The target is a bacterial cupin domain-containing protein.

Target sequence: MIDHEENIKSIELRGDSLKNIKKQILIGPKDGFNGYMRMFTIGENGYTPYHTHDWYHVNYVTEGKGILRLGETENKLEKGSIAYVSPGMKHQFINTGKGDLKLLCLVPEKGDSY

Starting antibody Fv, with VH and VL each numbered sequentially: VH: DVQLQESGPSLVKPSQTLSLTCSVTGDSITYSSGSWIRKFPGNRLEYMGYVKYDGGTKYNPSLKSRISITRDTSKNQYYLDLNSVTTEDTATYYCANDFLLYWGQGTLVTVSA VL: DIVLTQSPATLSVTPGNSVSLSCRASQSIDDFLHWYQQKSHESPRLLIKYAKVLMSGIPSRFSGSGSGTDFTLSINSVETEDFGMYFCQQSLNGKYTFGGGTKLEIK

Every structure and outcome described here is a model's prediction, and none comes from an experiment.

The first candidate, VH D98F, probably binds the target more tightly than the starting design, according to the model. The aspartate in CDR-H3 rests against target Y50 and forms a salt bridge with target K90, but it also lies near the negative charge of target E72. Phenylalanine gives up those contacts and packs against E72 instead, which suggests that replacing repulsion with packing is worth more than the salt bridge. The change is carried forward.

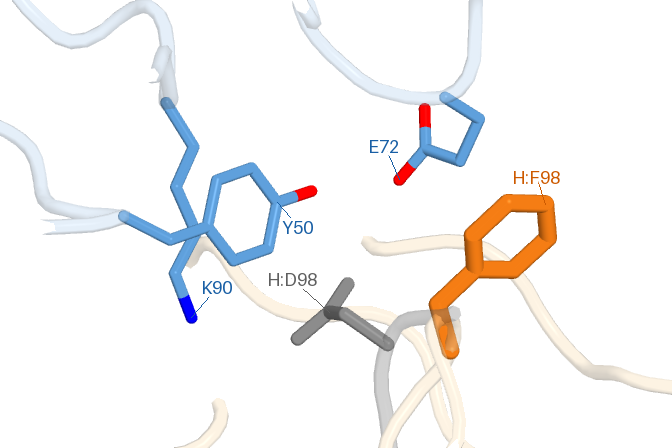
VH D98F beside target Y50, E72 and K90, with the old side chain in gray, the new one in orange and target residues in blue. In every panel, a dashed line is a polar contact in that particular model; the text follows the consensus of the predictions, so the two can differ.

Under VH Y31N and VH K52S together, predicted binding is severely impaired. Beforehand, VH Y31 in CDR-H1 only grazes target T52, G88 and K90, and VH K52 in CDR-H2 only grazes target E72. The model cannot place the altered binder reliably, and such light contacts do not explain so large a loss. Neither change is kept.

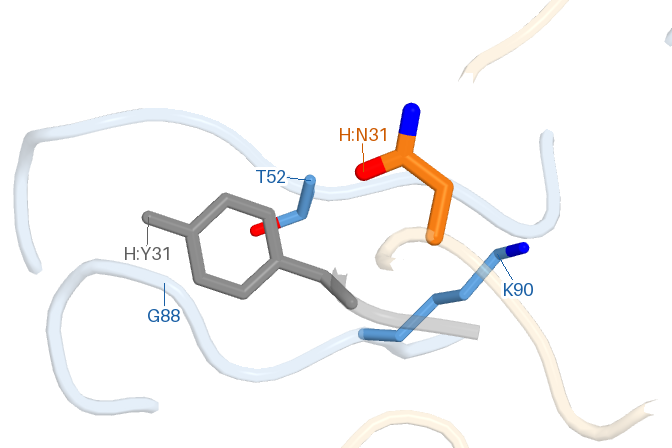
VH Y31N, overlaid on the earlier pose, with target T52, G88 and K90.

VH K52S alone is worth a look, because it sharply weakens predicted binding. Again no dependable complex emerges, so in this background the serine is enough to do the damage. The lysine hardly reaches target E72, though its positive charge may help offset that acid. The best design so far still carries only VH D98F.

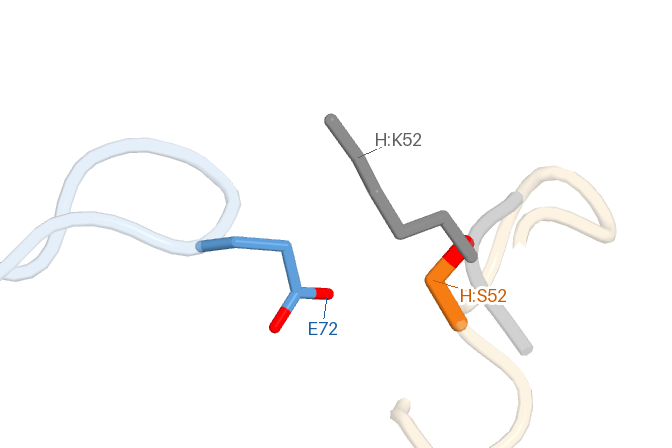
VH K52S beside target E72.

With VH Y31N and VL M55E, the modelled binder appears to hold the target less tightly. The asparagine brushes target Y50 and K90, while the glutamate in CDR-L2 loses the methionine's faint contact with target K19 and Y47. Nearby, VH S32 loses its hydrogen bond to target K90, and VH F98 shifts from target E72 to target Y50. Either change could be responsible, and both are dropped.

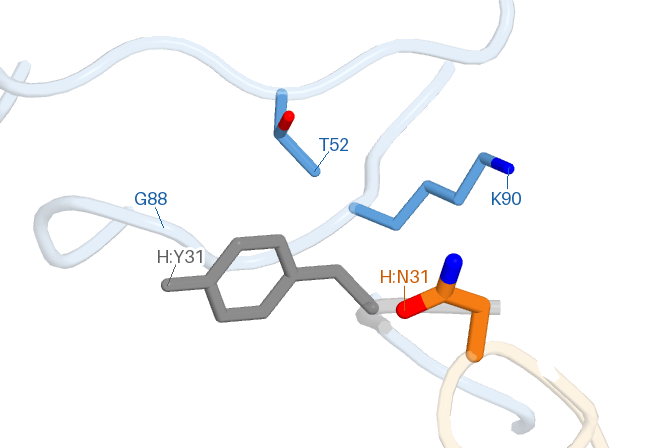
VH Y31N with target T52, G88 and K90.

The pair VH Y53M and VL F32L badly compromises predicted affinity. VH Y53 in CDR-H2 makes only glancing contact with target E72, whereas VL F32 in CDR-L1 lies against target I67 and K76. Losing that flat ring is a plausible cause, but the candidate has no reliable binding mode and the two effects cannot be separated. Both aromatics stay.

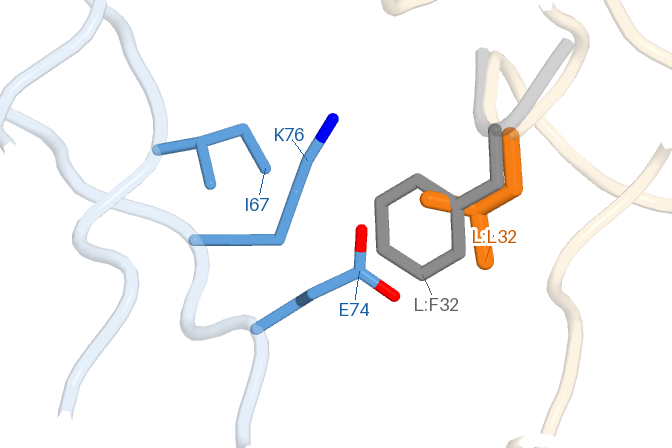
VL F32L, overlaid on the earlier pose, with target I67, E74 and K76.

Binding is next computed for VH S32G, which helps. The serine in CDR-H1 hydrogen-bonds to target K90, and the glycine merely skims that residue, so the contacts do not account for the gain. Glycine may let the loop adopt a more comfortable backbone shape. It joins VH D98F in the best design so far.

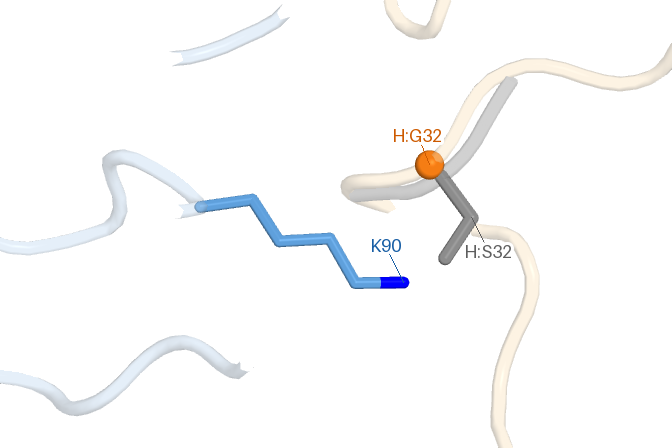
VH S32G beside target K90.

VL Y50L is expected to leave the binder holding the target far less tightly. This CDR-L2 tyrosine packs against target I67, R69, E74, I94 and T96 and hydrogen-bonds to R69 and E74. Its ring and hydroxyl suit a strand surface that mixes hydrophobic and charged side chains. Leucine offers only the hydrophobic part, which may be why the model finds no convincing placement. The tyrosine is retained.

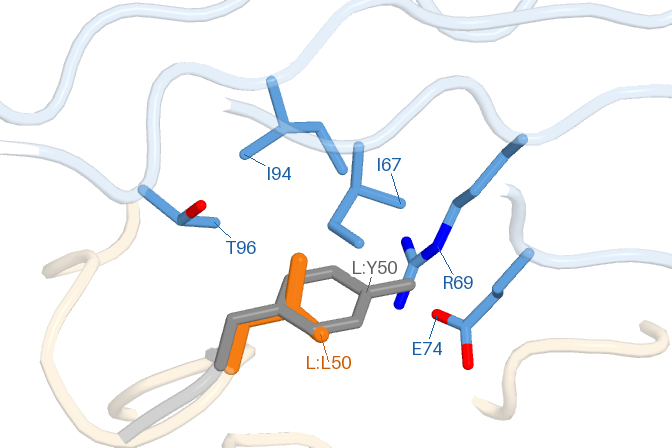
VL Y50L among target I67, R69, E74, I94 and T96.

Modelled binding under VH F98E and VH F99I is greatly impaired. The glutamate packs against and hydrogen-bonds to target Y50 and forms a salt bridge with target K90, but it puts a negative charge back beside target E72. The isoleucine keeps the contacts of VH F99 with target Y50 and R69 while losing those with E72 and E74. Renewed repulsion and thinner packing may both contribute, and both phenylalanines remain.

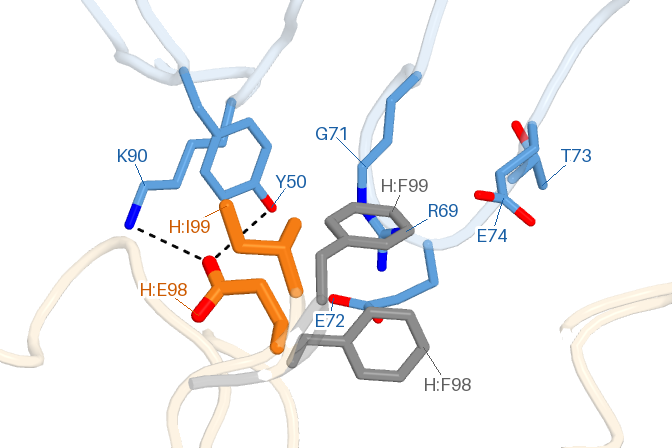
VH F98E and VH F99I with target Y50, R69, E72, E74 and K90.

VL V53N deserves attention, because it greatly reduces predicted binding. The valine in CDR-L2 nestles against target N45, Y47, I94 and T96, and with asparagine there the model cannot settle on a complex. A polar amide is probably a poor substitute for a compact hydrophobic group on this partly nonpolar patch. The change is discarded.

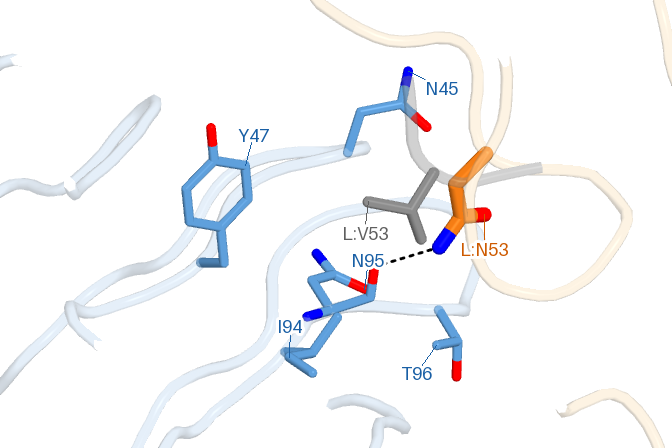
VL V53N among target N45, Y47, I94 and T96.

With VH F99V and VL Y50W, the binder appears in the model to bind much less tightly. Both original residues contact target R69 and E74, and no trustworthy arrangement survives their replacement. Valine may be too short to cover the same surface, while tryptophan is bulkier than tyrosine and lacks its hydroxyl. The loss cannot be assigned to either change, and neither is adopted.

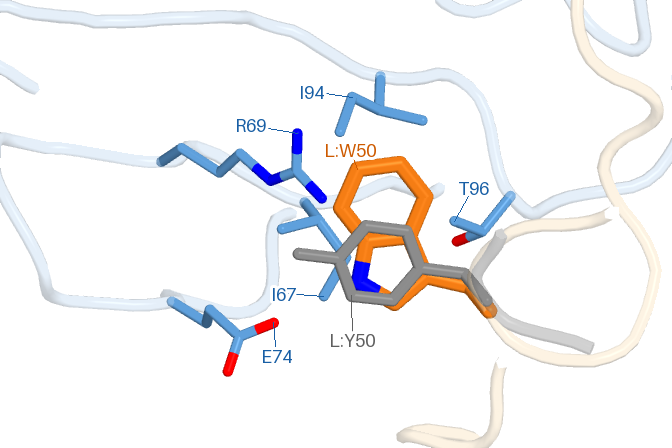
VL Y50W, overlaid on the earlier pose, with target I67, R69, E74, I94 and T96.

The combination of VL F32Q and VL L54E heavily compromises computed affinity. It removes the ring that covers target I67 and K76 and leaves the binder's position uncertain. VL L54 in CDR-L2 bonds to target K19 through its backbone, which glutamate could in principle also do. Suspicion therefore falls on losing VL F32, although the added charge could matter too. Both changes are set aside.

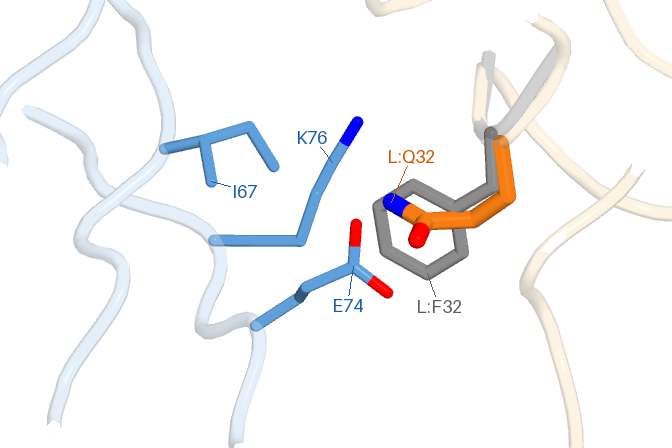
VL F32Q, overlaid on the earlier pose, with target I67, E74 and K76.

Binding is modelled for VH K52S with VH L101D, and the pair helps. VH L101 in CDR-H3 has no lasting target contact, but the aspartate forms a salt bridge with target R69. The serine replaces the lysine's packing against target E72 with a hydrogen bond. VH Y50 also gains packing and a hydrogen bond with E72, and VL K49 gains a hydrogen bond to target Q92.

The same serine is very costly earlier, before VH S32G and VH L101D are present, so its effect seems to depend on its surroundings. The new salt bridge may steady an arrangement in which a short side chain can reach target E72. Both changes enter the best design so far.

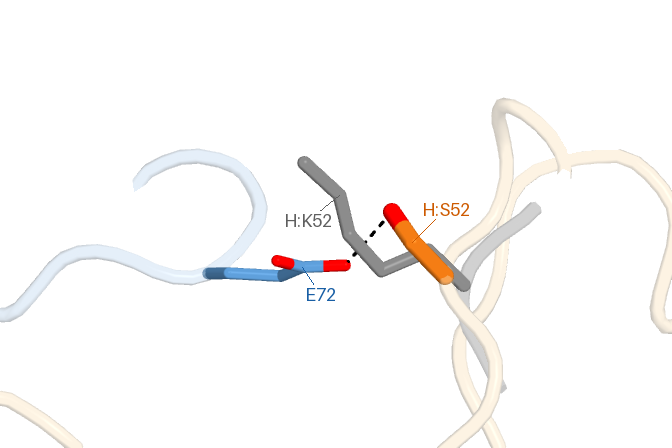
VH K52S next to target E72.

VL K49E probably leaves the binder far more weakly bound, the model indicates. This framework lysine sits near the like charge of target R69, so an acid might seem a natural fit. However, the lysine also packs against target Y47 and I94 and hydrogen-bonds to target Q92, and glutamate yields no credible complex. Those contacts may outweigh the repulsion, especially with VH D101 already pairing with R69. The lysine stays.

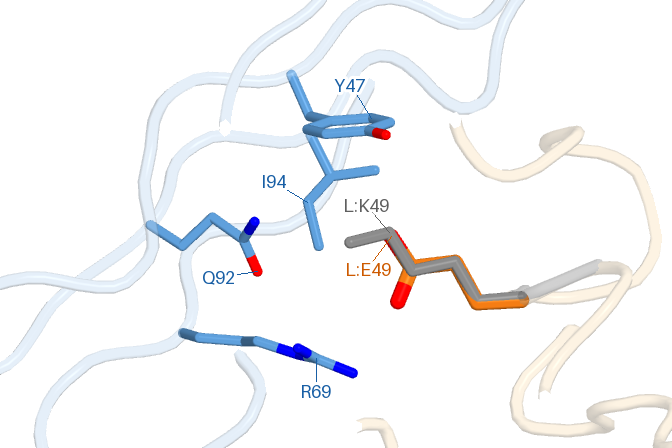
VL K49E, overlaid on the earlier pose, with target Y47, R69, Q92 and I94.

Predicted binding under VH F99Y is essentially preserved. The ring still lies against target Y50, R69, E72 and E74, and the new hydroxyl hydrogen-bonds to the backbone of target G71 and T73. Those bonds may only repay the cost of taking the hydroxyl out of water. The best design so far keeps phenylalanine.

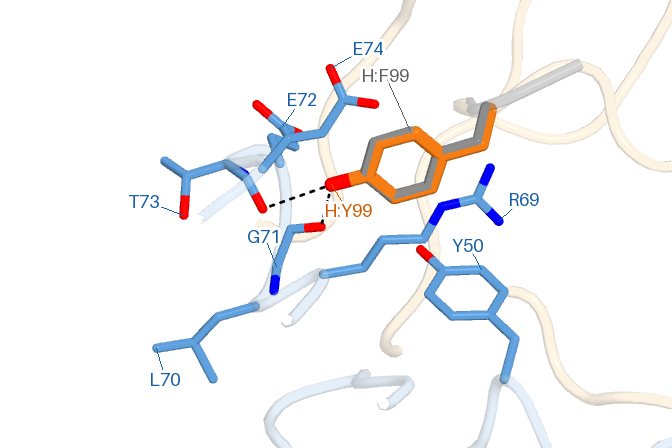
VH F99Y with target Y50, R69, G71, E72, T73 and E74.

VL S56T is worth noting, because it hardly moves predicted binding. This CDR-L2 position keeps its backbone hydrogen bond to target Y47, and threonine adds a side-chain bond to the same residue. The backbone contact, which either residue supplies, may be the one that counts. The serine is left in place.

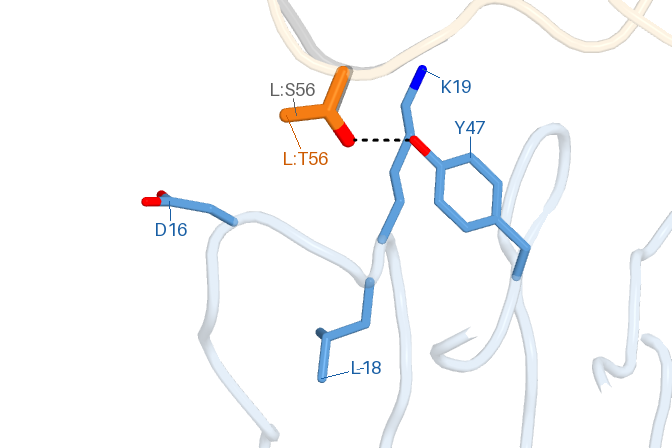
VL S56T near target D16, K19 and Y47.

With VH Y31R, the modelled binder appears to bind about as tightly. Arginine lies against target T52 and G88 just as tyrosine does, although VH Y50 loses its hold on target E72. The site seems to accept a long charged side chain as readily as an aromatic one. The change is not carried forward.

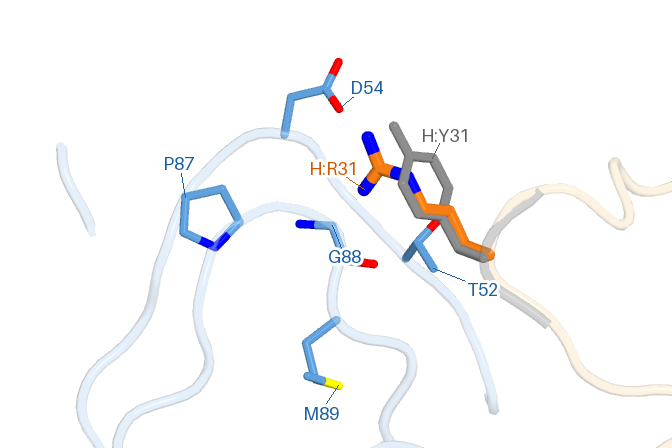
VH Y31R near target T52, D54 and G88.

The VH D101Y change severely compromises predicted affinity. The salt bridge to target R69 disappears, and tyrosine finds no stable contact in its place. Also lost are the hydrogen bond from VH Y50 to target E72 and the packing of VL F32 against target E74 and of VL M55 against target Y47. This supports the aspartate as an anchor for the wider interface, though tyrosine's bulk may add to the damage. The aspartate is retained.

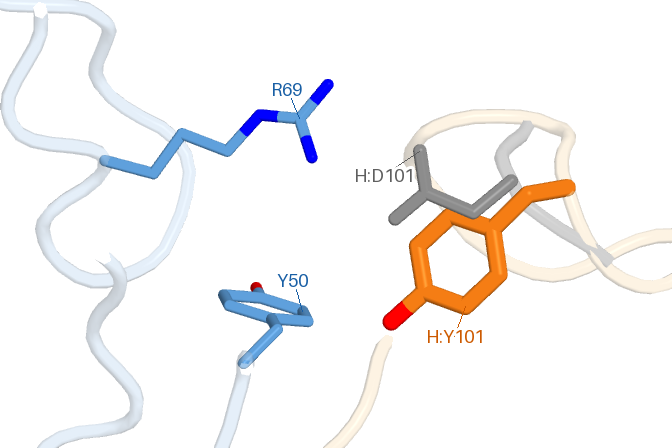
VH D101Y beside target Y50 and R69.

The best design overall carries VH S32G, K52S, D98F and L101D, with VL unchanged. It is predicted to bind far better than the starting design, and its interface is modelled with confidence.

Final sequences: VH: DVQLQESGPSLVKPSQTLSLTCSVTGDSITYGSGSWIRKFPGNRLEYMGYVSYDGGTKYNPSLKSRISITRDTSKNQYYLDLNSVTTEDTATYYCANFFLDYWGQGTLVTVSA VL: DIVLTQSPATLSVTPGNSVSLSCRASQSIDDFLHWYQQKSHESPRLLIKYAKVLMSGIPSRFSGSGSGTDFTLSINSVETEDFGMYFCQQSLNGKYTFGGGTKLEIK

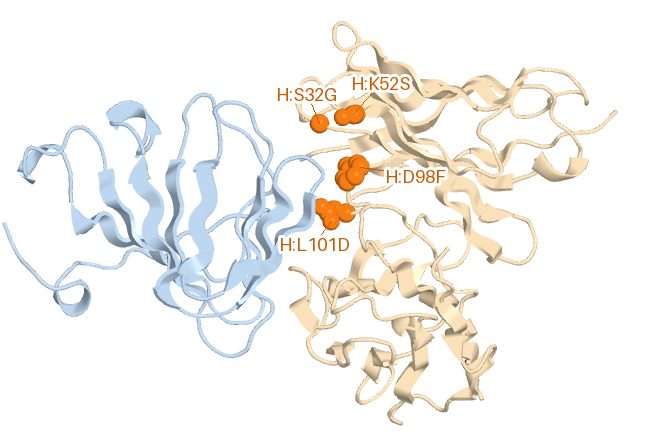
The whole final complex, with the target in pale blue, the binder in pale orange and side chains that differ from the start as orange spheres.

The predictions favor a binder that covers the target's charged stretch of R69, E72 and E74 with aromatic rings and places its own charges selectively. That means tyrosine at VL 50, phenylalanine or tyrosine at VH 99, phenylalanine at VH 98, and aspartate at VH 101 to pair with target R69. Hydroxyls from VH S33, Y50 and S52 bond to target E72, though the serine at VH 52 is favored only in the design that also has VH G32 and D101.

Around this center, the predictions favor a small hydrophobic residue at VL 53, lysine at VL 49 and glycine at VH 32. A ring at VL 32 also seems useful, although that evidence comes only from paired changes. VH 31 tolerates arginine and VL 56 tolerates threonine, with no clear gain from either.

The changes to avoid are an acid at VH 98 or VL 49, a polar amide at VL 53, smaller aliphatic residues in place of the central aromatics, and loss of the salt bridge to target R69. An extra hydrogen bond alone is not enough to expect tighter binding.